# Reading a nanobody interface with UPF0237 protein N3C_1854

Target, UPF0237 protein N3C_1854: MRAVITVIGKDKKGIIASVSSELSNCNINILDISQTILQEYFTMIMLVDLKEMNVNFDELIARLEAKGKELEVSIKAQHEDIFNSMHEI

Starting nanobody, numbered sequentially along its chain: QLQLVESGGGLVQAGGSMRLSCAASGFNFLIVAGWHRQAPGKQRELVAKIFIGRTLLDDSVKGRFTISRDNTKNTVYLQMNSLKVEDTAVYYCAALLLGLEDFATYWGQGTQVTVSS

The predicted pose of the binder on its target:
């Protein structure tokens, strides 16, 4: 039971720290990260383990959206199975 | 507008090496990328895929091909070593890109790789 989390927005300090802290508060383990800055935009994708998550998925989405508004970035979460089926290459 | 630019194909002798590149333009980040190939008269088949740091290689190319990414250049590479005539095909890059609003899947136009004996 894994999810894909994506973050994109104007680069500023504290994005990784804020997002990872929120995931830690939800008792979510981060399995893999890919991150870079492209033309001043912060971009990051994470694969995370929800096995021991202490909130439901809807609450996770709500918390990440609130964090995204605070940081002025877009944060999205999808179950890995749904992500794969919707974005096949 | 937003597209994938493939490069690196051409003619090479069997046993040789070649590196294909696939670059996404702009700030749309490569999330998942892969290479497919289509030989004359055959169906397109997956050769290699990379997701974050996780890779999948078709059995026919394991040990000879390597897929890698450079996030700072928003580029994926297919390193092809010990090439065989059977590797002759049009190679297509496919990628899922993350933009500000949405994900989108793009395919490159294809690059010919010809391996001569």
């Amino acid at each position: 039971m894994r999810a894909v989390i994506t973050v994109i927005g104007k680069d500023k300090k504290g994005i990784i720290a804020s997002v990872s802290s929120e995931l830690s508060n939800c008792n979510i383990n981060i399995l893999d990260i890919s991150q870079t800055i492209l033309q001043e935009y912060f971009t990051m994708i994470m694969l995370v383990d929800l096995k021991e998550m202490n909130v439901n998925f809807d609450e996770l989405i709500a918390r990440l959206e609130a964090k995204g508004k605070e940081l002025e970035v877009s944060i999205k979460a999808q179950h890995e199975d749904i992500f794969n089926s919707m974005h096949e290459i | 507008q937003l597209q994938l630019v493939e490069s690196g194909g051409g003619l090479v002798q069997a046993g040789g090496s070649m590196r294909l590149s696939c670059a996404a333009s702009g700030f749309n980040f490569l999330i998942v990328a892969g290479w497919h190939r289509q030989a004359p008269g055959k169906q397109r088949e997956l050769v290699a895929k990379i997701f974050i740091g996780r890779t999948l290689l078709d059995d026919s190319v394991k040990g000879r091909f390597t897929i890698s990414r450079d996030n700072t250049k928003n580029t994926v590479y297919l390193q092809m070593n010990s090439l065989k005539v059977e590797d002759t095909a049009v190679y297509y890059c496919a990628a899922l890109l993350l933009g500000l609003e949405d994900f989108a899947t793009y395919w490159g136009q294809g690059t010919q790789v010809t391996v001569s004996s």

Every structure and binding effect here is computed by a prediction model rather than measured in a laboratory.

## The loops facing the target's strands

Round 1. Is predicted binding diminished in the nanobody carrying p.Ile31Leu, p.Gly53Leu, p.Leu98Gly and p.Leu100Gly?

Prediction: Yes, greatly diminished. In the starting design, binder Ile31 rests on target Ile45, Leu98 on target Thr6 and Ile8, and Leu100 on target Ile8 and Tyr41. The variant cannot be placed reliably. Stripping the CDR3 leucines plausibly removes hydrophobic anchors, although no substitution is tested alone.

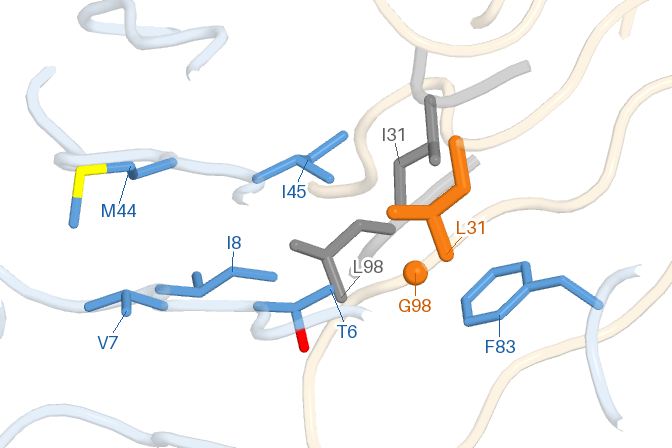
Binder p.Ile31Leu and p.Leu98Gly, with old side chains gray, new ones orange, and target residues including Thr6, Ile8 and Ile45 blue. In every panel, a dashed line is a polar contact in that particular model; only those that persist from model to model count as bonds in the text.

Round 2. Is modelled binding gained or reduced with p.Phe27Trp, p.Ile31Phe, p.Gly34Asn and p.Gly53Asp?

Prediction: Sharply reduced. Again no dependable binding arrangement emerges. Larger rings may crowd the places where binder Phe27 meets target Leu38 and Tyr41, and binder Ile31 meets target Ile45. The new aspartate could also repel target Asp32.

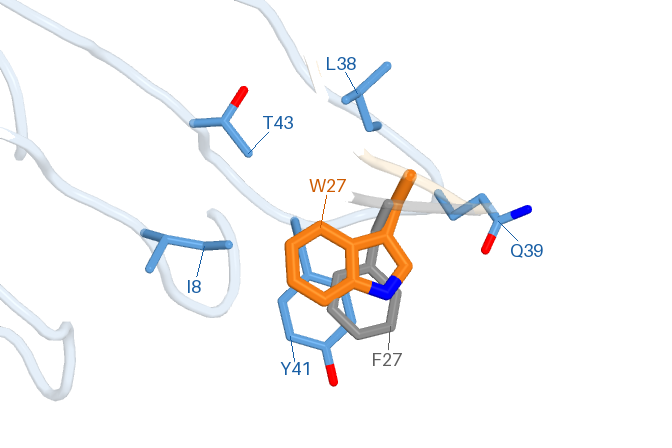
Binder p.Phe27Trp near target Leu38 and Tyr41, with the variant superimposed on the earlier pose.

Round 3. Could you say whether, after p.Phe51Leu, the modelled binder attaches better than before?

Prediction: No, it attaches less well. Binder Phe51, in CDR2, spans target Val4, Ile45 and Phe83. Leucine no longer reaches Ile45, and binder Phe27 and Phe29 also lose contacts. This isolated change suggests that the hydrophobic patch suits a broad aromatic ring.

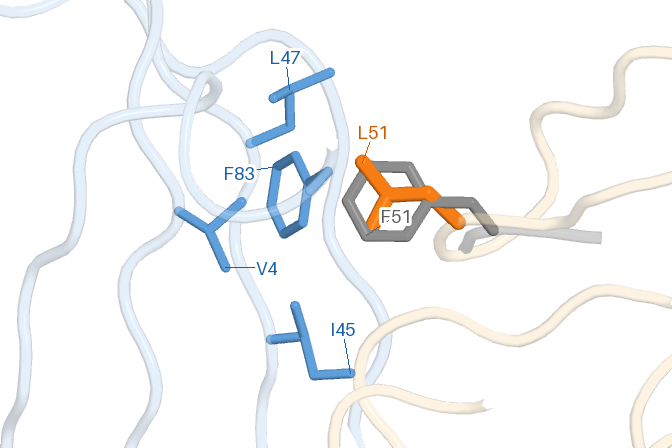
Binder p.Phe51Leu among target Val4, Ile45 and Phe83.

Round 4. Are p.Asn28Trp, p.Arg54Glu and p.Phe103His expected to increase affinity?

Prediction: No; a large decrease is expected. Binder Arg54 forms a salt bridge with target Asp32 and lies against target Leu47, despite the like charge of target Arg2 nearby. Glutamate pairs with Arg2 but gives up those contacts. Binder His103 loses the phenylalanine's packing against target Thr6, Phe83 and His87, while binder Trp28 finds no lasting partner. Relieving the repulsion apparently cannot repay these losses.

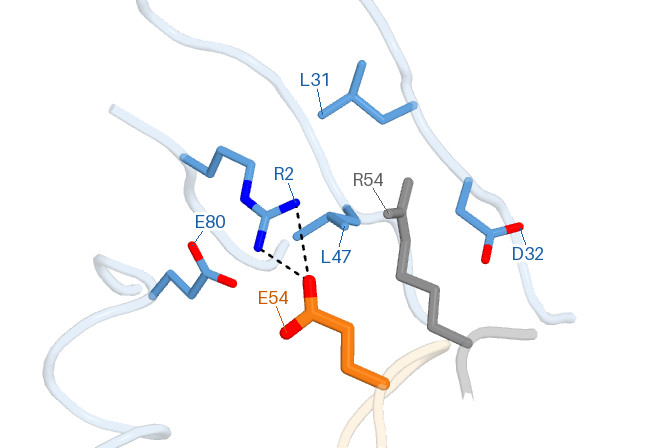
Binder p.Arg54Glu with target Arg2, Asp32 and Leu47.

## CDR1 and its neighbours

Round 5. Is predicted binding diminished in the variant with p.Ile31Val, p.Val32Arg and p.Gly53Ser?

Prediction: No; it is greatly enhanced, and this variant replaces the starting design as the running best. Binder Val31 still touches target Ile45. Binder Arg32 keeps valine's contacts with target Phe83 and Ile89 and adds a hydrogen bond to target Asn84. Binder Ser53 hydrogen-bonds through backbone and side chain to target Asp32, which glycine only grazed. The shared benefit probably comes from adding polar bonds while preserving packing.

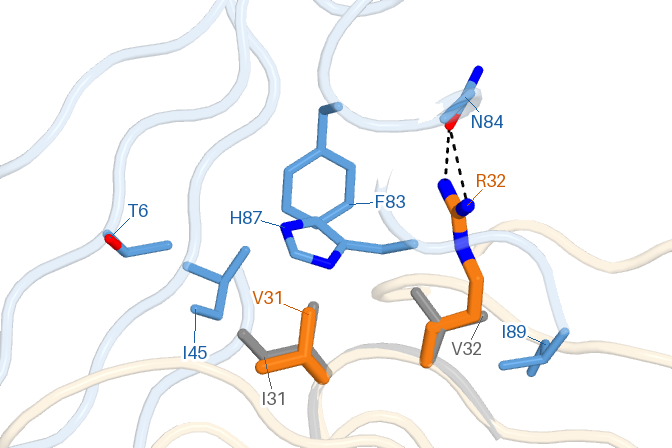
Binder p.Val32Arg and p.Ile31Val with target Ile45, Phe83, Asn84 and Ile89.

Round 6. Is computed binding gained or reduced with p.Phe27Met, p.Phe29Trp, p.Phe51Met and p.Phe103Arg?

Prediction: Greatly reduced. Binder Met27 loses target Leu38, Trp29 exchanges target Ser34 for Met44, and Met51 only skims target Val4 and Phe83. Binder Arg103 hydrogen-bonds to target Thr6 but leaves Phe83. Flexible chains seem poor replacements for these flat rings.

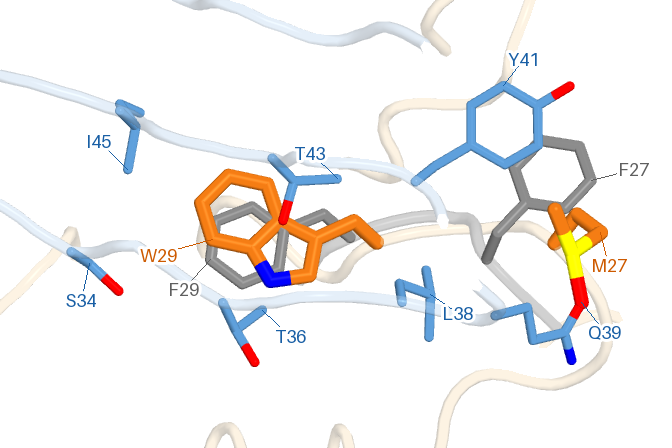
Binder p.Phe29Trp and p.Phe27Met with target Thr36, Leu38, Tyr41 and Thr43.

Round 7. Would you say the modelled binder attaches better after p.Phe29His, p.Val31Met, p.Arg54Asn and p.Thr105His?

Prediction: No, it attaches far less well. Binder His29 gains hydrogen bonds to target Ser34 and Thr43, Met31 extends to target Thr6 and Phe83, and His105 bonds to target His87. However, binder Asn54 forfeits the salt bridge to target Asp32. That loss, or the cost of burying polar histidines, may outweigh the additions.

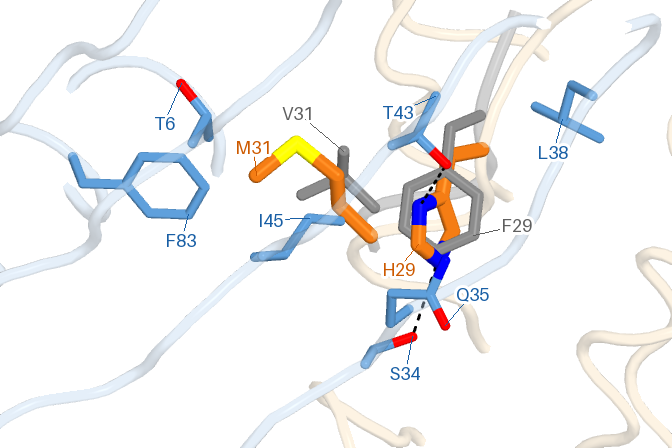
Binder p.Phe29His and p.Val31Met with target Ser34, Thr43, Ile45 and Phe83.

Round 8. Is p.Leu30Met expected to increase affinity?

Prediction: Yes, an increase is expected, and Met30 joins the running best. Neither leucine nor methionine at this CDR1 position touches the target consistently, so the contacts do not explain the gain.

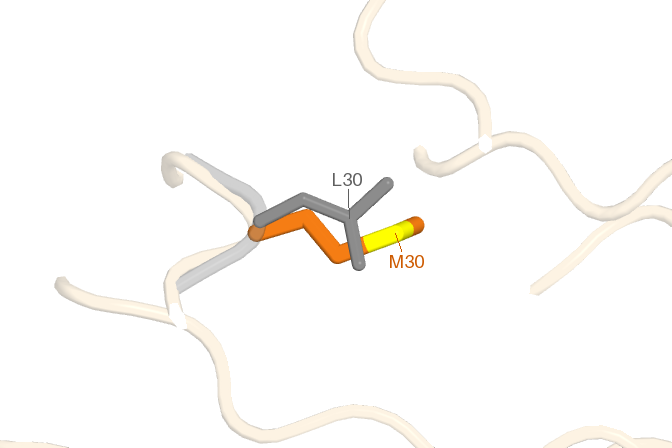
Binder p.Leu30Met, with no target residue close enough to draw.

## CDR3 and the target's C-terminal region

Round 9. Is predicted binding diminished in the variant with p.Leu56Tyr, p.Ala94Val and p.Gly99Glu?

Prediction: Yes, diminished. Binder Val94 presses against target Ile89, which alanine hardly reached, while binder Tyr56 and Glu99 make no persistent contact. Elsewhere, binder Leu98 loses target Thr6. Extra bulk at the base of CDR3 may disturb the loop.

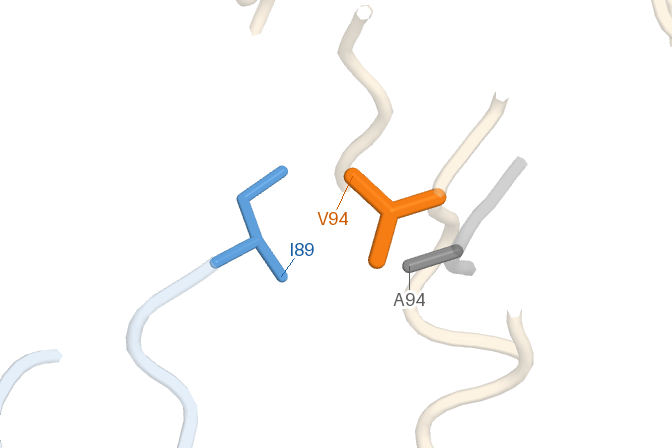
Binder p.Ala94Val beside target Ile89.

Round 10. Is modelled binding gained or reduced with p.Phe29Leu, p.Arg32Glu, p.Leu96His and p.Asp102Ser?

Prediction: Greatly reduced. In the running best, binder Arg32 hydrogen-bonds to target Asn84 and the backbone of target His87. Glutamate loses these bonds and touches target Met86 instead. Binder Leu29 leaves target Ser34, Thr36 and Leu38, His96 leaves target His87, and Ser102 has no stable partner. The whole nanobody shifts, perhaps because several anchors change together.

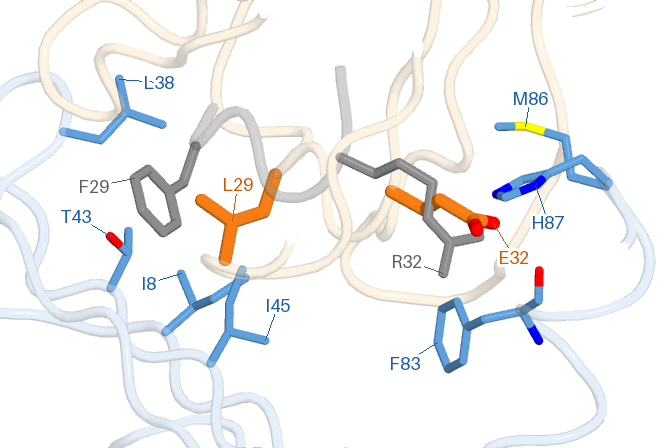
Binder p.Phe29Leu and p.Arg32Glu with target Leu38, Thr43, Met86 and His87.

Round 11. Could you say whether the modelled binder attaches better after p.Leu98Arg, p.Glu101Leu, p.Asp102Pro and p.Phe103His?

Prediction: No, it attaches less well. Binder Arg98 gains hydrogen bonds to target Thr6 and Ser74. Binder His103 also bonds to Thr6, but loses target Phe83 and His87. Binder Leu101 and Pro102 make no steady contact, and the backbone bond to target Lys76 disappears. New hydrogen bonds appear insufficient to replace aromatic packing.

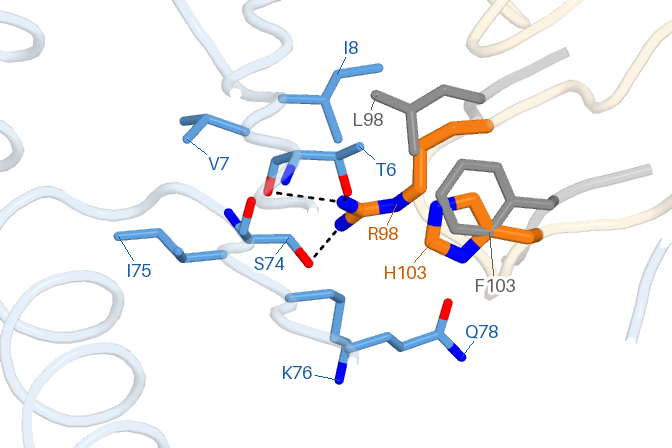
Binder p.Leu98Arg and p.Phe103His with target Thr6, Ile8, Ser74 and Lys76.

## The surface around target Asp32 and the interface rim

Round 12. Are p.Gly26Thr, p.Arg32Ile and p.Ile52Tyr expected to increase affinity?

Prediction: No; a decrease is expected. Binder Tyr52 gains a hydrogen bond to target Asp32 but loses isoleucine's contacts with target Ile33, Ser34 and Met46. Binder Ile32 lacks arginine's hydrogen bonds, and binder Thr26 stays peripheral. The nanobody moves, possibly because tyrosine fits poorly where the compact isoleucine sat.

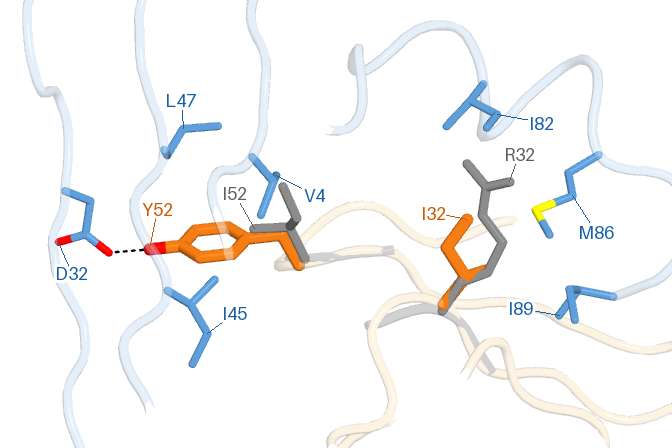
Binder p.Ile52Tyr and p.Arg32Ile near target Asp32, Ile45 and Ile89, with the old binder superimposed on the new pose.

Round 13. Is predicted binding diminished in the variant with p.Arg32Ala, p.Ser53Leu and p.Gly99Tyr?

Prediction: Yes, severely diminished. Binder Ala32 merely brushes target Ile89, and binder Leu53 loses serine's bonds to target Asp32. A new hydrogen bond from binder Tyr99 to target Gln39 apparently cannot compensate.

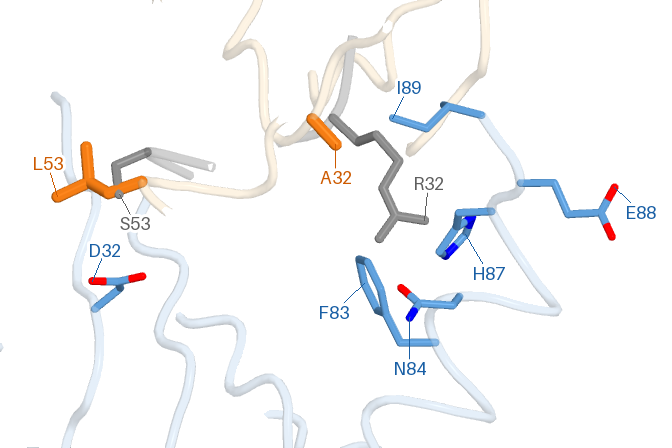
Binder p.Arg32Ala and p.Ser53Leu with target Asp32, Asn84, His87 and Ile89.

Round 14. Is computed binding gained or reduced with p.Asn28Gly, p.Leu56Tyr, p.Gly99Glu and p.Asp102Gly?

Prediction: Gained, and all four enter the running best. These positions touch the target lightly at most, before or after. Binder Phe27 picks up target Gln39, while binder Glu101 loses its backbone bond to target Lys76, leaving no clear explanation. Tyr56 and Glu99 also appear in round 9, which casts suspicion on Val94 there without isolating it.

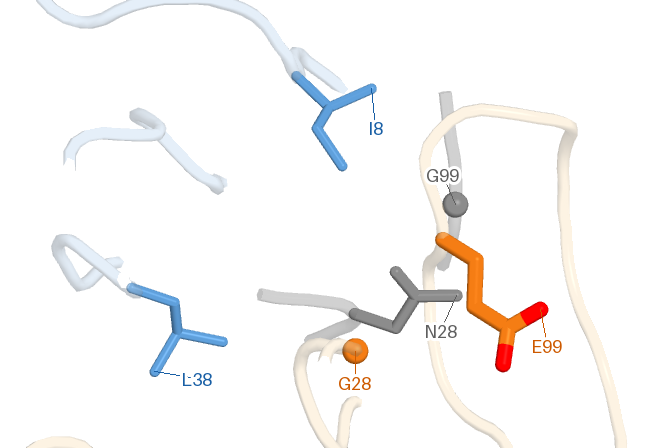
Binder p.Asn28Gly and p.Gly99Glu near target Leu38 and Ile8.

Round 15. Would you say the modelled binder attaches better after p.Arg32Val, p.Ser53Leu, p.Glu99Gly and p.Phe103Tyr?

Prediction: No, it attaches far less well. Binder Tyr103 keeps the ring's packing and adds a hydrogen bond to target Thr6, while binder position 99 still skims target Ile8. The likelier cost lies with binder Val32 and Leu53, which between them lose the hydrogen bonds to target Asn84, His87 and Asp32.

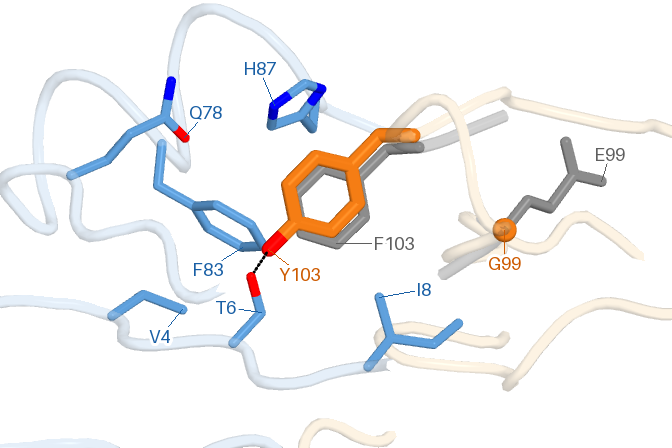
Binder p.Phe103Tyr and p.Glu99Gly with target Thr6, Ile8, Phe83 and His87.

Round 16. Is p.Arg32Lys expected to increase affinity?

Prediction: No; essentially no change is expected, and the running best keeps arginine. Lysine retains the bond to the backbone of target His87 and the contact with target Ile89, but loses target Asn84 and Phe83. A long, positive side chain reaching the target's tail may therefore be enough.

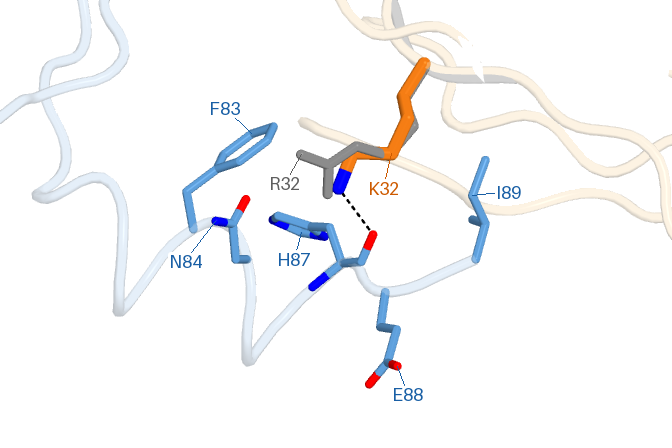
Binder p.Arg32Lys with target Phe83, Asn84, His87 and Ile89.

## The whole interface

The overall best is the round 14 design, predicted to bind far better than the start, with a confidently modelled interface. It carries p.Asn28Gly, p.Leu30Met, p.Ile31Val, p.Val32Arg, p.Gly53Ser, p.Leu56Tyr, p.Gly99Glu and p.Asp102Gly.

Its sequence: QLQLVESGGGLVQAGGSMRLSCAASGFGFMVRAGWHRQAPGKQRELVAKIFISRTYLDDSVKGRFTISRDNTKNTVYLQMNSLKVEDTAVYYCAALLLELEGFATYWGQGTQVTVSS

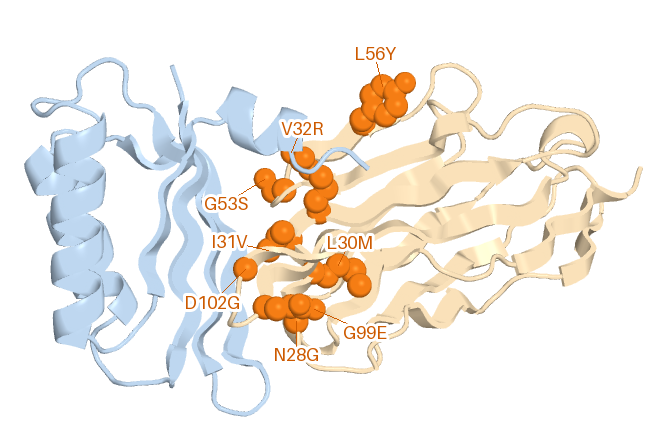
The final complex, with the target pale blue, the binder pale orange and side chains that differ from the start as orange spheres.

What, then, does this target want? The predictions favor broad hydrophobic coverage of its strands and of target Phe83, supplied by binder phenylalanines at 27, 29, 51 and 103, valine at 31, isoleucine at 52 and leucines at 96, 98 and 100. Of these, only Phe51 is tested alone. The binder's framework contributes too, with Asn71 hydrogen-bonding to target Ser34 and Gln35.

Around that core, the predictions favor arginine or lysine at binder position 32 for the target's tail, and Ser53 with Arg54 for target Asp32. They also favor Met30 and the round 14 set, for reasons the contacts leave open. Mostly through combined substitutions, they argue against stripping the CDR3 leucines, placing leucine or aspartate at 53, removing the positive charge at 32 or 54, and giving up hydrophobic packing to gain a hydrogen bond.